Designing a minibinder against a Rap1a immunity protein

The target is a Rap1a immunity protein domain-containing protein from Sphingomonadales.

Target sequence: MKTIIAAFLFAGSQTAAAAESPCMTRTEFNDMSLFVLPALLDGAAAKCQAYLPANAYLLTGGRTFASRLKVQSDARAEEAIAGFVKIGGSKLPEGVSGATLGSFIRDMARSEPFKKIGAGECATIDEASELLAPLPPENLANLVRLLITQSTKKDKNPPFRFCPTEAM

Starting binder sequence: SPLAFIIHILRSLARFLRDNFADDDEELLELLDKIEEIADDMEDFDDNGQGDAFADHVRENGQ

Predicted starting complex, target first:
């Protein structure tokens, strides 16, 4: 069967090529997403508390959601930080511990996205957070990964790309 | 850069929604424009202010 032989040779070649091409694995993306998500939720809640009713999901159930995600996030923090180092390159100051870098990333995730949002954005974030909270974190990260893959098919210079999927 | 990860997610979300769901939805288009503005501001910060902010962060955390 010519097709079986070609598939076997292609699989071997693909394994060697994958080892030579730096990219972001699905596990790295998931760990990095889980690393920043609790900080994103905390930052959104802190900014949006002035615009939302006190019983809004983001300010109530969303806090519990963020705390639960934080436990999983901390368990994988070293792997996530390695991923950030991988895409961050030479911008890191010398002598900085992974823990300090991780703390900085979370501080920026908590503040920078929310500096210019107001009531309308807060209402949307509140609704989205309630709708997304039932998803397992892996499923949420996988959904975001698929969205990025679809939206960057024509991007010639993305800041990162995903490793080829291996069907072996 | 660490902010590049978040910036890329925001821009990708905005592009995906604009390309697939935003036809004639003025409220959605305004939201997507805001997301792009946030991403642009974060990119400017990442290019121009991140080094100083990182040094301040290191100083504040017991250096």
């Amino acid at each position: 069967m010519k097709t079986i032989i070609a598939a076997f040779l292609f699989a071997g070649s693909q394994t060697a090529a994958a080892a030579e091409s730096p990219c972001m694995t699905r596990t790295e993306f998931n760990d990095m997403s889980l690393f920043v998500l609790p900080a994103l939720l905390d930052g959104a809640a802190a900014k949006c508390q002035a615009y939302l009713p006190a019983n809004a999901y983001l300010l109530t159930g969303g806090r519990t959601f963020a705390s639960r995600l934080k436990v999983q996030s901390d368990a994988r923090a070293e792997e996530a930080i390695a991923g950030f180092v991988k895409i961050g390159g030479s911008k890191l100051p010398e002598g900085v511990s992974g823990a300090t870098l991780g703390s900085f990333i979370r501080d920026m995730a908590r503040s920078e996205p929310f500096k210019k949002i107001g009531a309308g954005e807060c209402a949307t974030i509140d609704e989205a957070s309630e709708l997304l909270a039932p998803l397992p974190p892996e499923n949420l990260a996988n959904l975001v990964r698929l969205l990025i893959t679809q939206s960057t098919k024509k991007d010639k210079n993305p800041p990162f790309r995903f490793c080829p999927t291996e069907a072996m | 850069s660490p902010l590049a990860f978040i910036i890329h997610i925001l821009r990708s979300l905005a592009r995906f929604l604009r390309d697939n769901f935003a036809d004639d939805d003025e409220e959605l288009l305004e939201l997507l424009d805001k997301i792009e503005e946030i991403a642009d501001d974060m990119e400017d910060f990442d290019d121009n202010g991140q080094g100083d902010a990182f040094a301040d962060h290191v100083r504040e955390n017991g250096q």

All structures and outcomes here are predicted by computation, and none comes from an experiment.

The first candidate, M42L in the binder's second helix, ranks worse than the starting design. Leucine lies against the target's E112 and P113 just as methionine does, and binder I9 even gains a contact with target I148. Branched leucine may fit less comfortably than flexible methionine, but the contacts do not explain the drop.

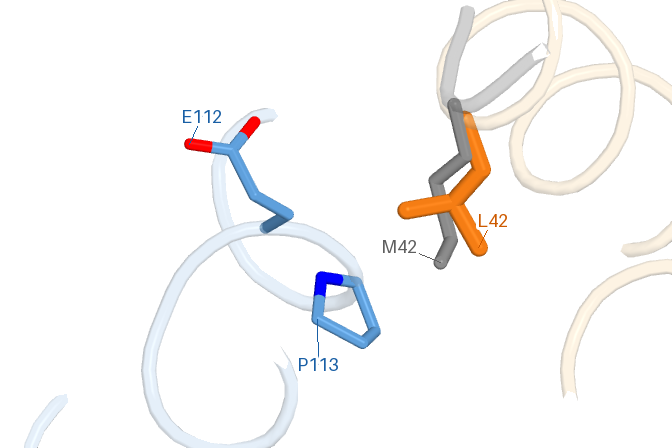
M42L beside target E112 and P113, with the old side chain in gray, the new one in orange and the target's residues in blue. These views use one predicted model apiece and draw its polar contacts as dashes; only those that persist from model to model count as bonds in the text.

K34D, also in the second helix, is predicted to be damaging. The lysine hydrogen-bonds to the backbone of target K116 and rests against K116 and E121. Aspartate loses these contacts and puts a negative charge near the negative E121, so both lost reach and repulsion probably contribute.

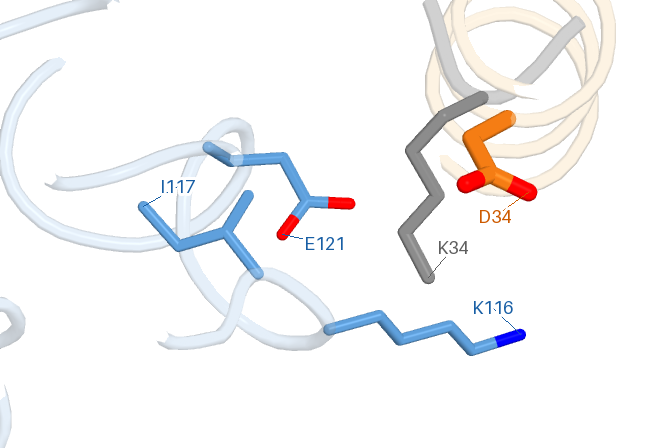
K34D with target K116, I117 and E121.

F54V scores below the starting design. Further along the second helix, the phenylalanine covers a hydrophobic patch made of target P93, V96 and F104. With valine, the binder can no longer be placed on the target with confidence. Valine is hydrophobic too, but likely too short to span the patch.

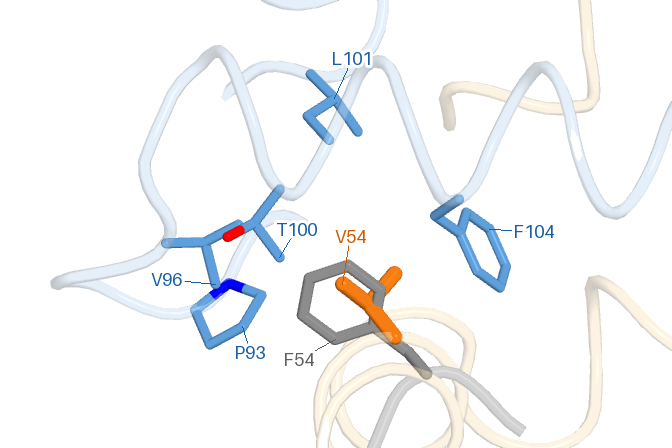
F54V with target P93, V96, T100, L101 and F104.

The candidate F45G ranks worse. The ring extends from the second helix to target M108 and E112, whereas glycine keeps no steady contact. Other contacts rearrange: binder K34 gains a salt bridge to target E121, for example, while binder H57 loses its hydrogen bond to target D107. The likely costs are lost packing and glycine's tendency to loosen a helix.

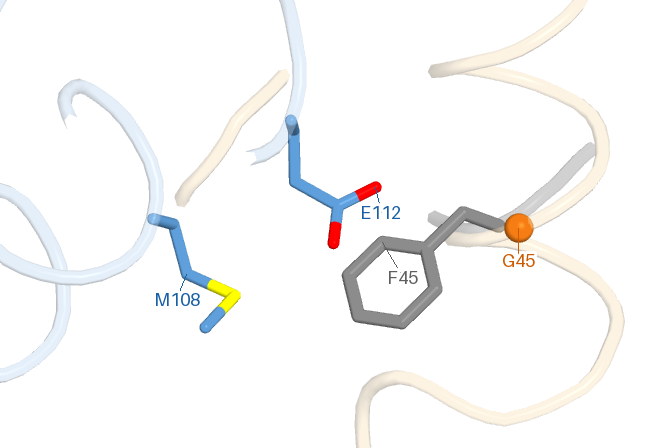
F45G with target M108 and E112.

S1M, at the binder's N-terminus, is predicted to be tolerated, ranking about level with the start, and is not kept. Both residues touch target K91, but the backbone-to-backbone hydrogen bond with target G88 disappears. Either that bond matters little or the longer side chain makes up for it.

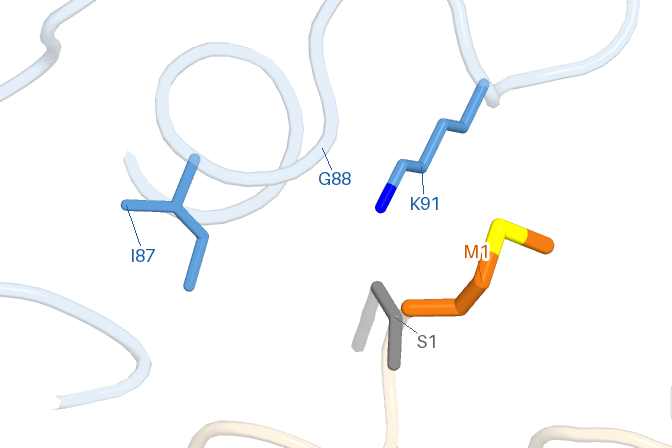
S1M with target I87, G88 and K91.

F5Y, in the first helix, scores below the starting design. The phenylalanine sits in a largely hydrophobic pocket lined by target M24, F29, M32, S33, F84, I87 and F160. Tyrosine keeps most of this packing, loses I87, and adds hydrogen bonds to S33 and the backbone of F29. A buried hydroxyl needs room and must shed its water, and the new bonds apparently do not repay that cost.

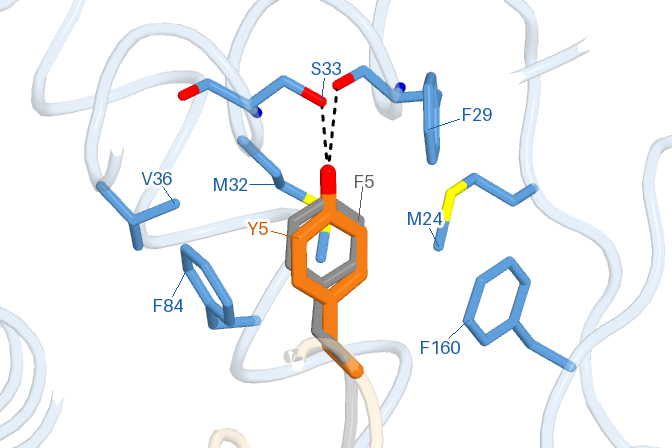
F5Y with target M24, F29, M32, S33, F84 and F160.

With F54Y the ranking is essentially unchanged, and the starting design remains the best so far. Tyrosine preserves the contacts with target P93, V96 and F104 and also reaches T100. Set beside valine, this suggests that position 54 needs a large ring and, unlike position 5, has room for a hydroxyl.

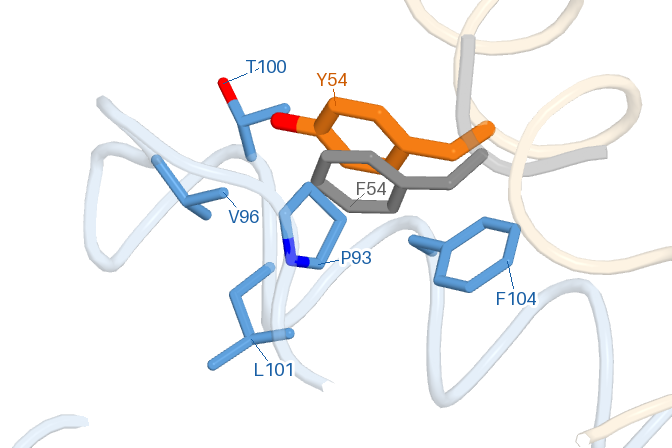
F54Y with target P93, V96, T100 and F104.

H57S, late in the second helix, is predicted to be damaging. The histidine lies against target S103, F104 and D107 and hydrogen-bonds to S103, D107 and the backbone of F104. The serine variant has no reliably predicted binding arrangement. Serine can form hydrogen bonds, but presumably lacks the reach and surface of a ring.

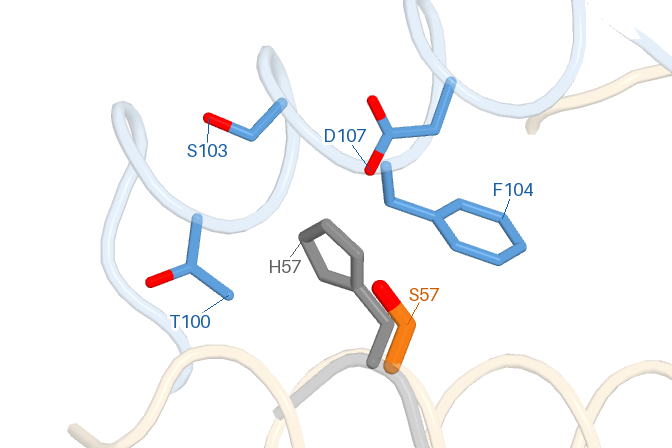
H57S with target T100, S103, F104 and D107.

F5L ranks worse than the start. In place of the phenylalanine's snug seat among target F29, M32, F84 and their neighbours, the prediction finds no convincing way to dock the binder. Hydrophobic character alone seems insufficient here, since leucine is smaller and lacks a flat aromatic face.

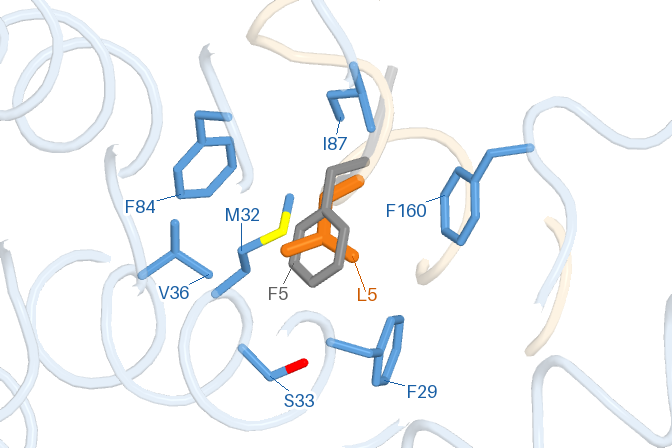
F5L with target F29, M32, S33, F84, I87 and F160.

P2Y, in the binder's N-terminal loop, scores above the start and becomes the best design so far. Proline touches target F104 and I105; tyrosine keeps both and extends to G88 and L101. Elsewhere, binder A53 now meets target F104, and binder H57 gains contact with target T100 while losing its packing against D107. The larger ring probably helps by covering hydrophobic surface that proline cannot reach.

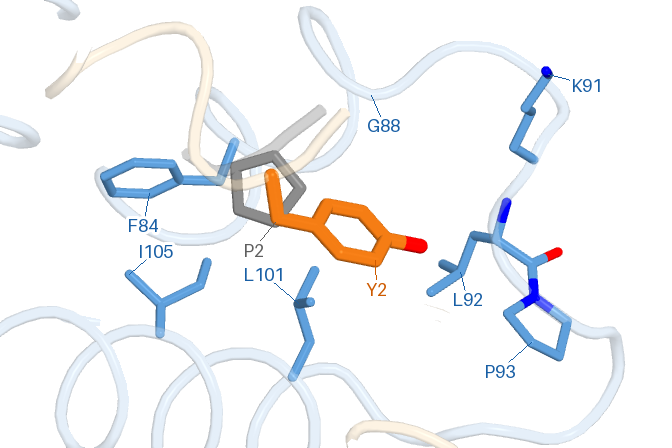
P2Y with target F84, G88, L101 and I105.

On this P2Y background, H8L in the first helix is predicted to be tolerated, with no clear change, and is not carried forward. Histidine touches target P159 and F160, and leucine adds I148. However, binder F5 loses target F160 and binder I9 loses target F29, so the local gain may be cancelled by poorer packing next door.

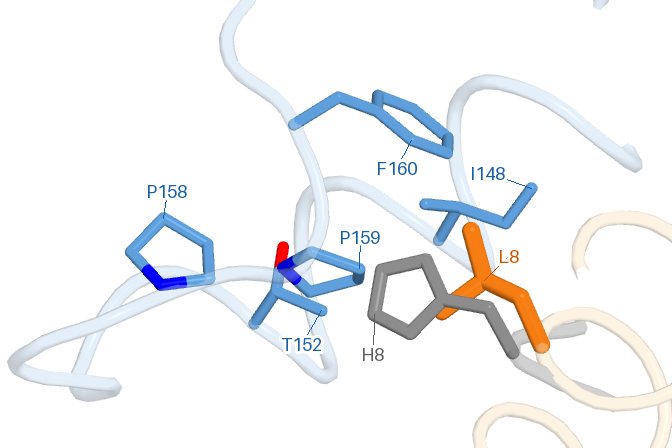
H8L with target I148, P159 and F160.

F5I ranks below the P2Y design. Isoleucine still meets target F29, M32 and F84, but gives up M24, S33 and F160. As with leucine, an aliphatic side chain appears to fill only part of the space that the ring occupies.

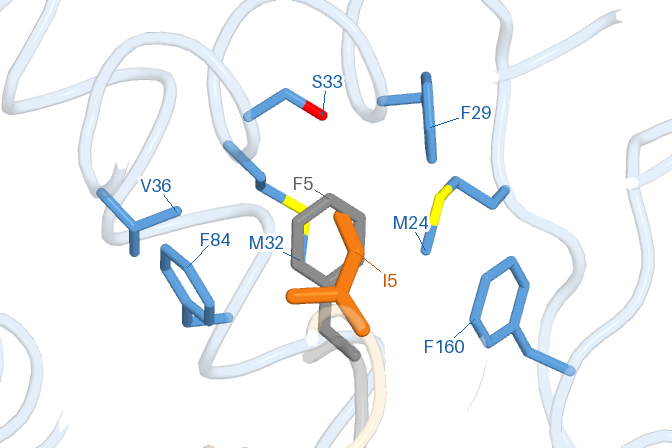
F5I with target M24, F29, M32, S33, F84 and F160.

K34R scores about the same as the best design so far, so lysine stays. Arginine keeps the hydrogen bond to the backbone of target K116 and forms a salt bridge with E121, though lysine's packing against those residues is lost. Together with the aspartate result, this suggests that a long, positive side chain suits the site, and that either kind will do.

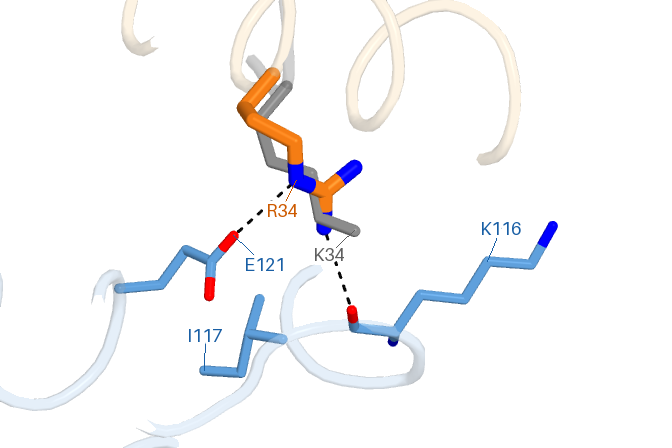
K34R with target K116, I117 and E121.

Q50F, in the second helix, is predicted to be advantageous and joins P2Y in the best design so far. Glutamine and phenylalanine both lie against target F104, so the partner stays the same while the chemistry changes. An aromatic ring is plausibly a better match for F104 than a polar amide. Binder Y2 also gains target F84, which may contribute, while binder H57 loses its packing against target T100.

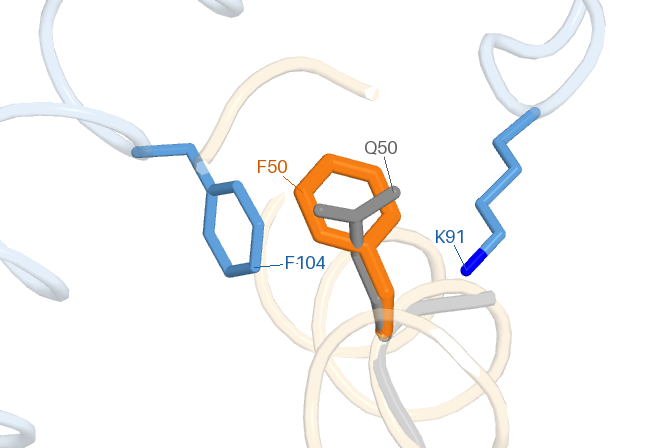
Q50F with target K91 and F104.

F5N ranks far worse than P2Y/Q50F. Of the phenylalanine's pocket contacts, asparagine retains only target M32, and binder R15 loses its hydrogen bond to the backbone of target S151. Being both small and polar, asparagine likely leaves the pocket underfilled and offers an amide to walls that cannot satisfy it.

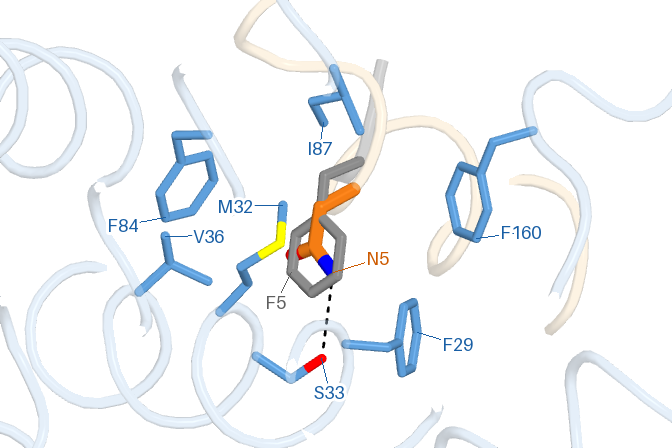
F5N with target F29, M32, S33, F84 and F160.

H57Y ranks better, making P2Y/Q50F/H57Y the best design so far. Tyrosine keeps histidine's packing against target S103 and F104 and a hydrogen bond to S103. It trades hydrogen bonds to the backbones of T100 and F104 for packing against T100. The gain suggests that broad ring contact is worth more here than those backbone bonds.

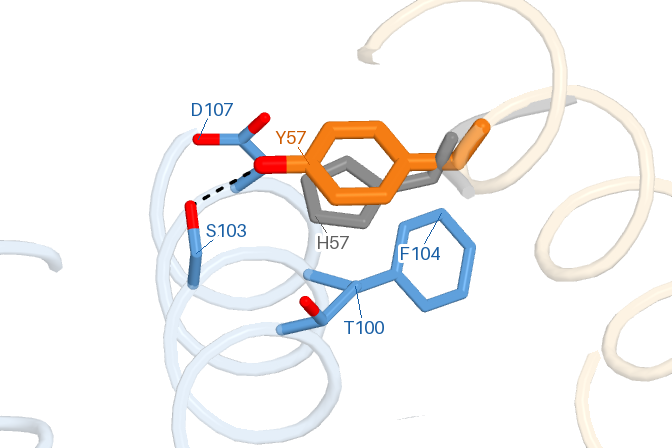
H57Y with target T100, S103, F104 and D107.

Y57P scores far below that design. Tyrosine lies across target T100, S103 and F104, whereas the proline variant cannot be confidently positioned on the target. Like serine, proline removes the aromatic ring. It also lacks the backbone NH that a helix needs, so it may distort this end of the binder.

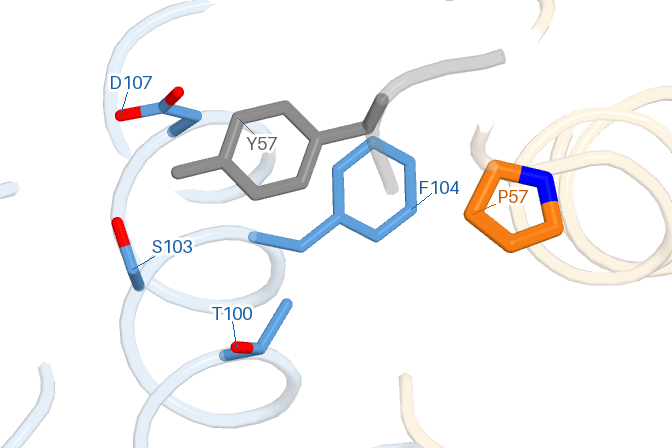
Y57P laid onto the earlier design's pose, with target T100, S103, F104 and D107.

H8L, now made on P2Y/Q50F/H57Y, ranks worse and is not kept. Histidine already touches target I148, P159 and F160 in this design, and leucine adds T152. Although binder I6 and S12 also gain contacts, binder F5 loses target M24 and F160, and binder I9 loses target F29. Disturbing the F5 pocket may outweigh the gains. A substitution that is neutral in one background can thus be costly in another.

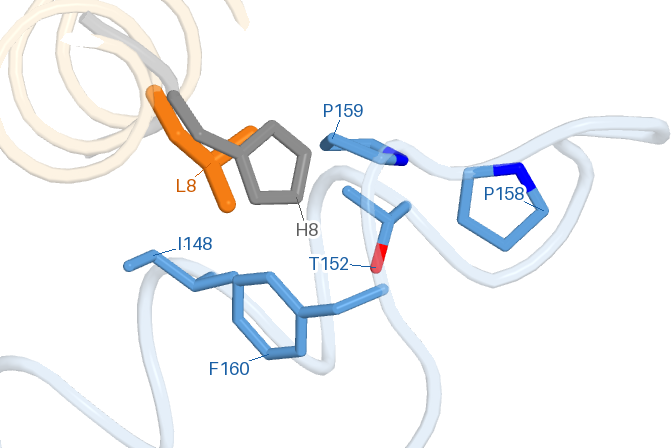
H8L with target I148, T152, P159 and F160.

The best design overall is P2Y/Q50F/H57Y, which ranks far better than the start and has a confidently predicted interface.

Final binder sequence: SYLAFIIHILRSLARFLRDNFADDDEELLELLDKIEEIADDMEDFDDNGFGDAFADYVRENGQ

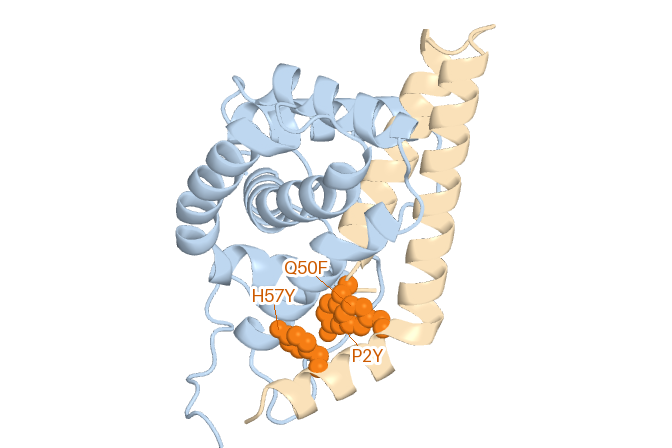
The whole final complex, with the target in pale blue, the binder in pale orange and the side chains changed by P2Y/Q50F/H57Y as orange spheres.

For this target, the predictions favor aromatic rings on two hydrophobic regions. One is the pocket around target F29, M32 and F84, where phenylalanine at binder position 5 outranks tyrosine, leucine, isoleucine and asparagine. The other is the surface around target V96, T100, L101, F104 and I105, where the favored binder residues are tyrosine at 2, phenylalanine at 50, phenylalanine or tyrosine at 54, and tyrosine at 57. Every retained substitution places a ring in this second region.

Between these anchors, the predictions favor keeping binder F45 against target M108 and E112, binder M42 against target E112 and P113, and lysine or arginine at binder position 34 near target E121. Histidine is the safer choice at position 8, while position 1 accepts serine or methionine. The changes to avoid are shrinking the aromatic anchors, adding a polar group at position 5, placing a negative charge near target E121, and putting glycine or proline at contact positions in the second helix.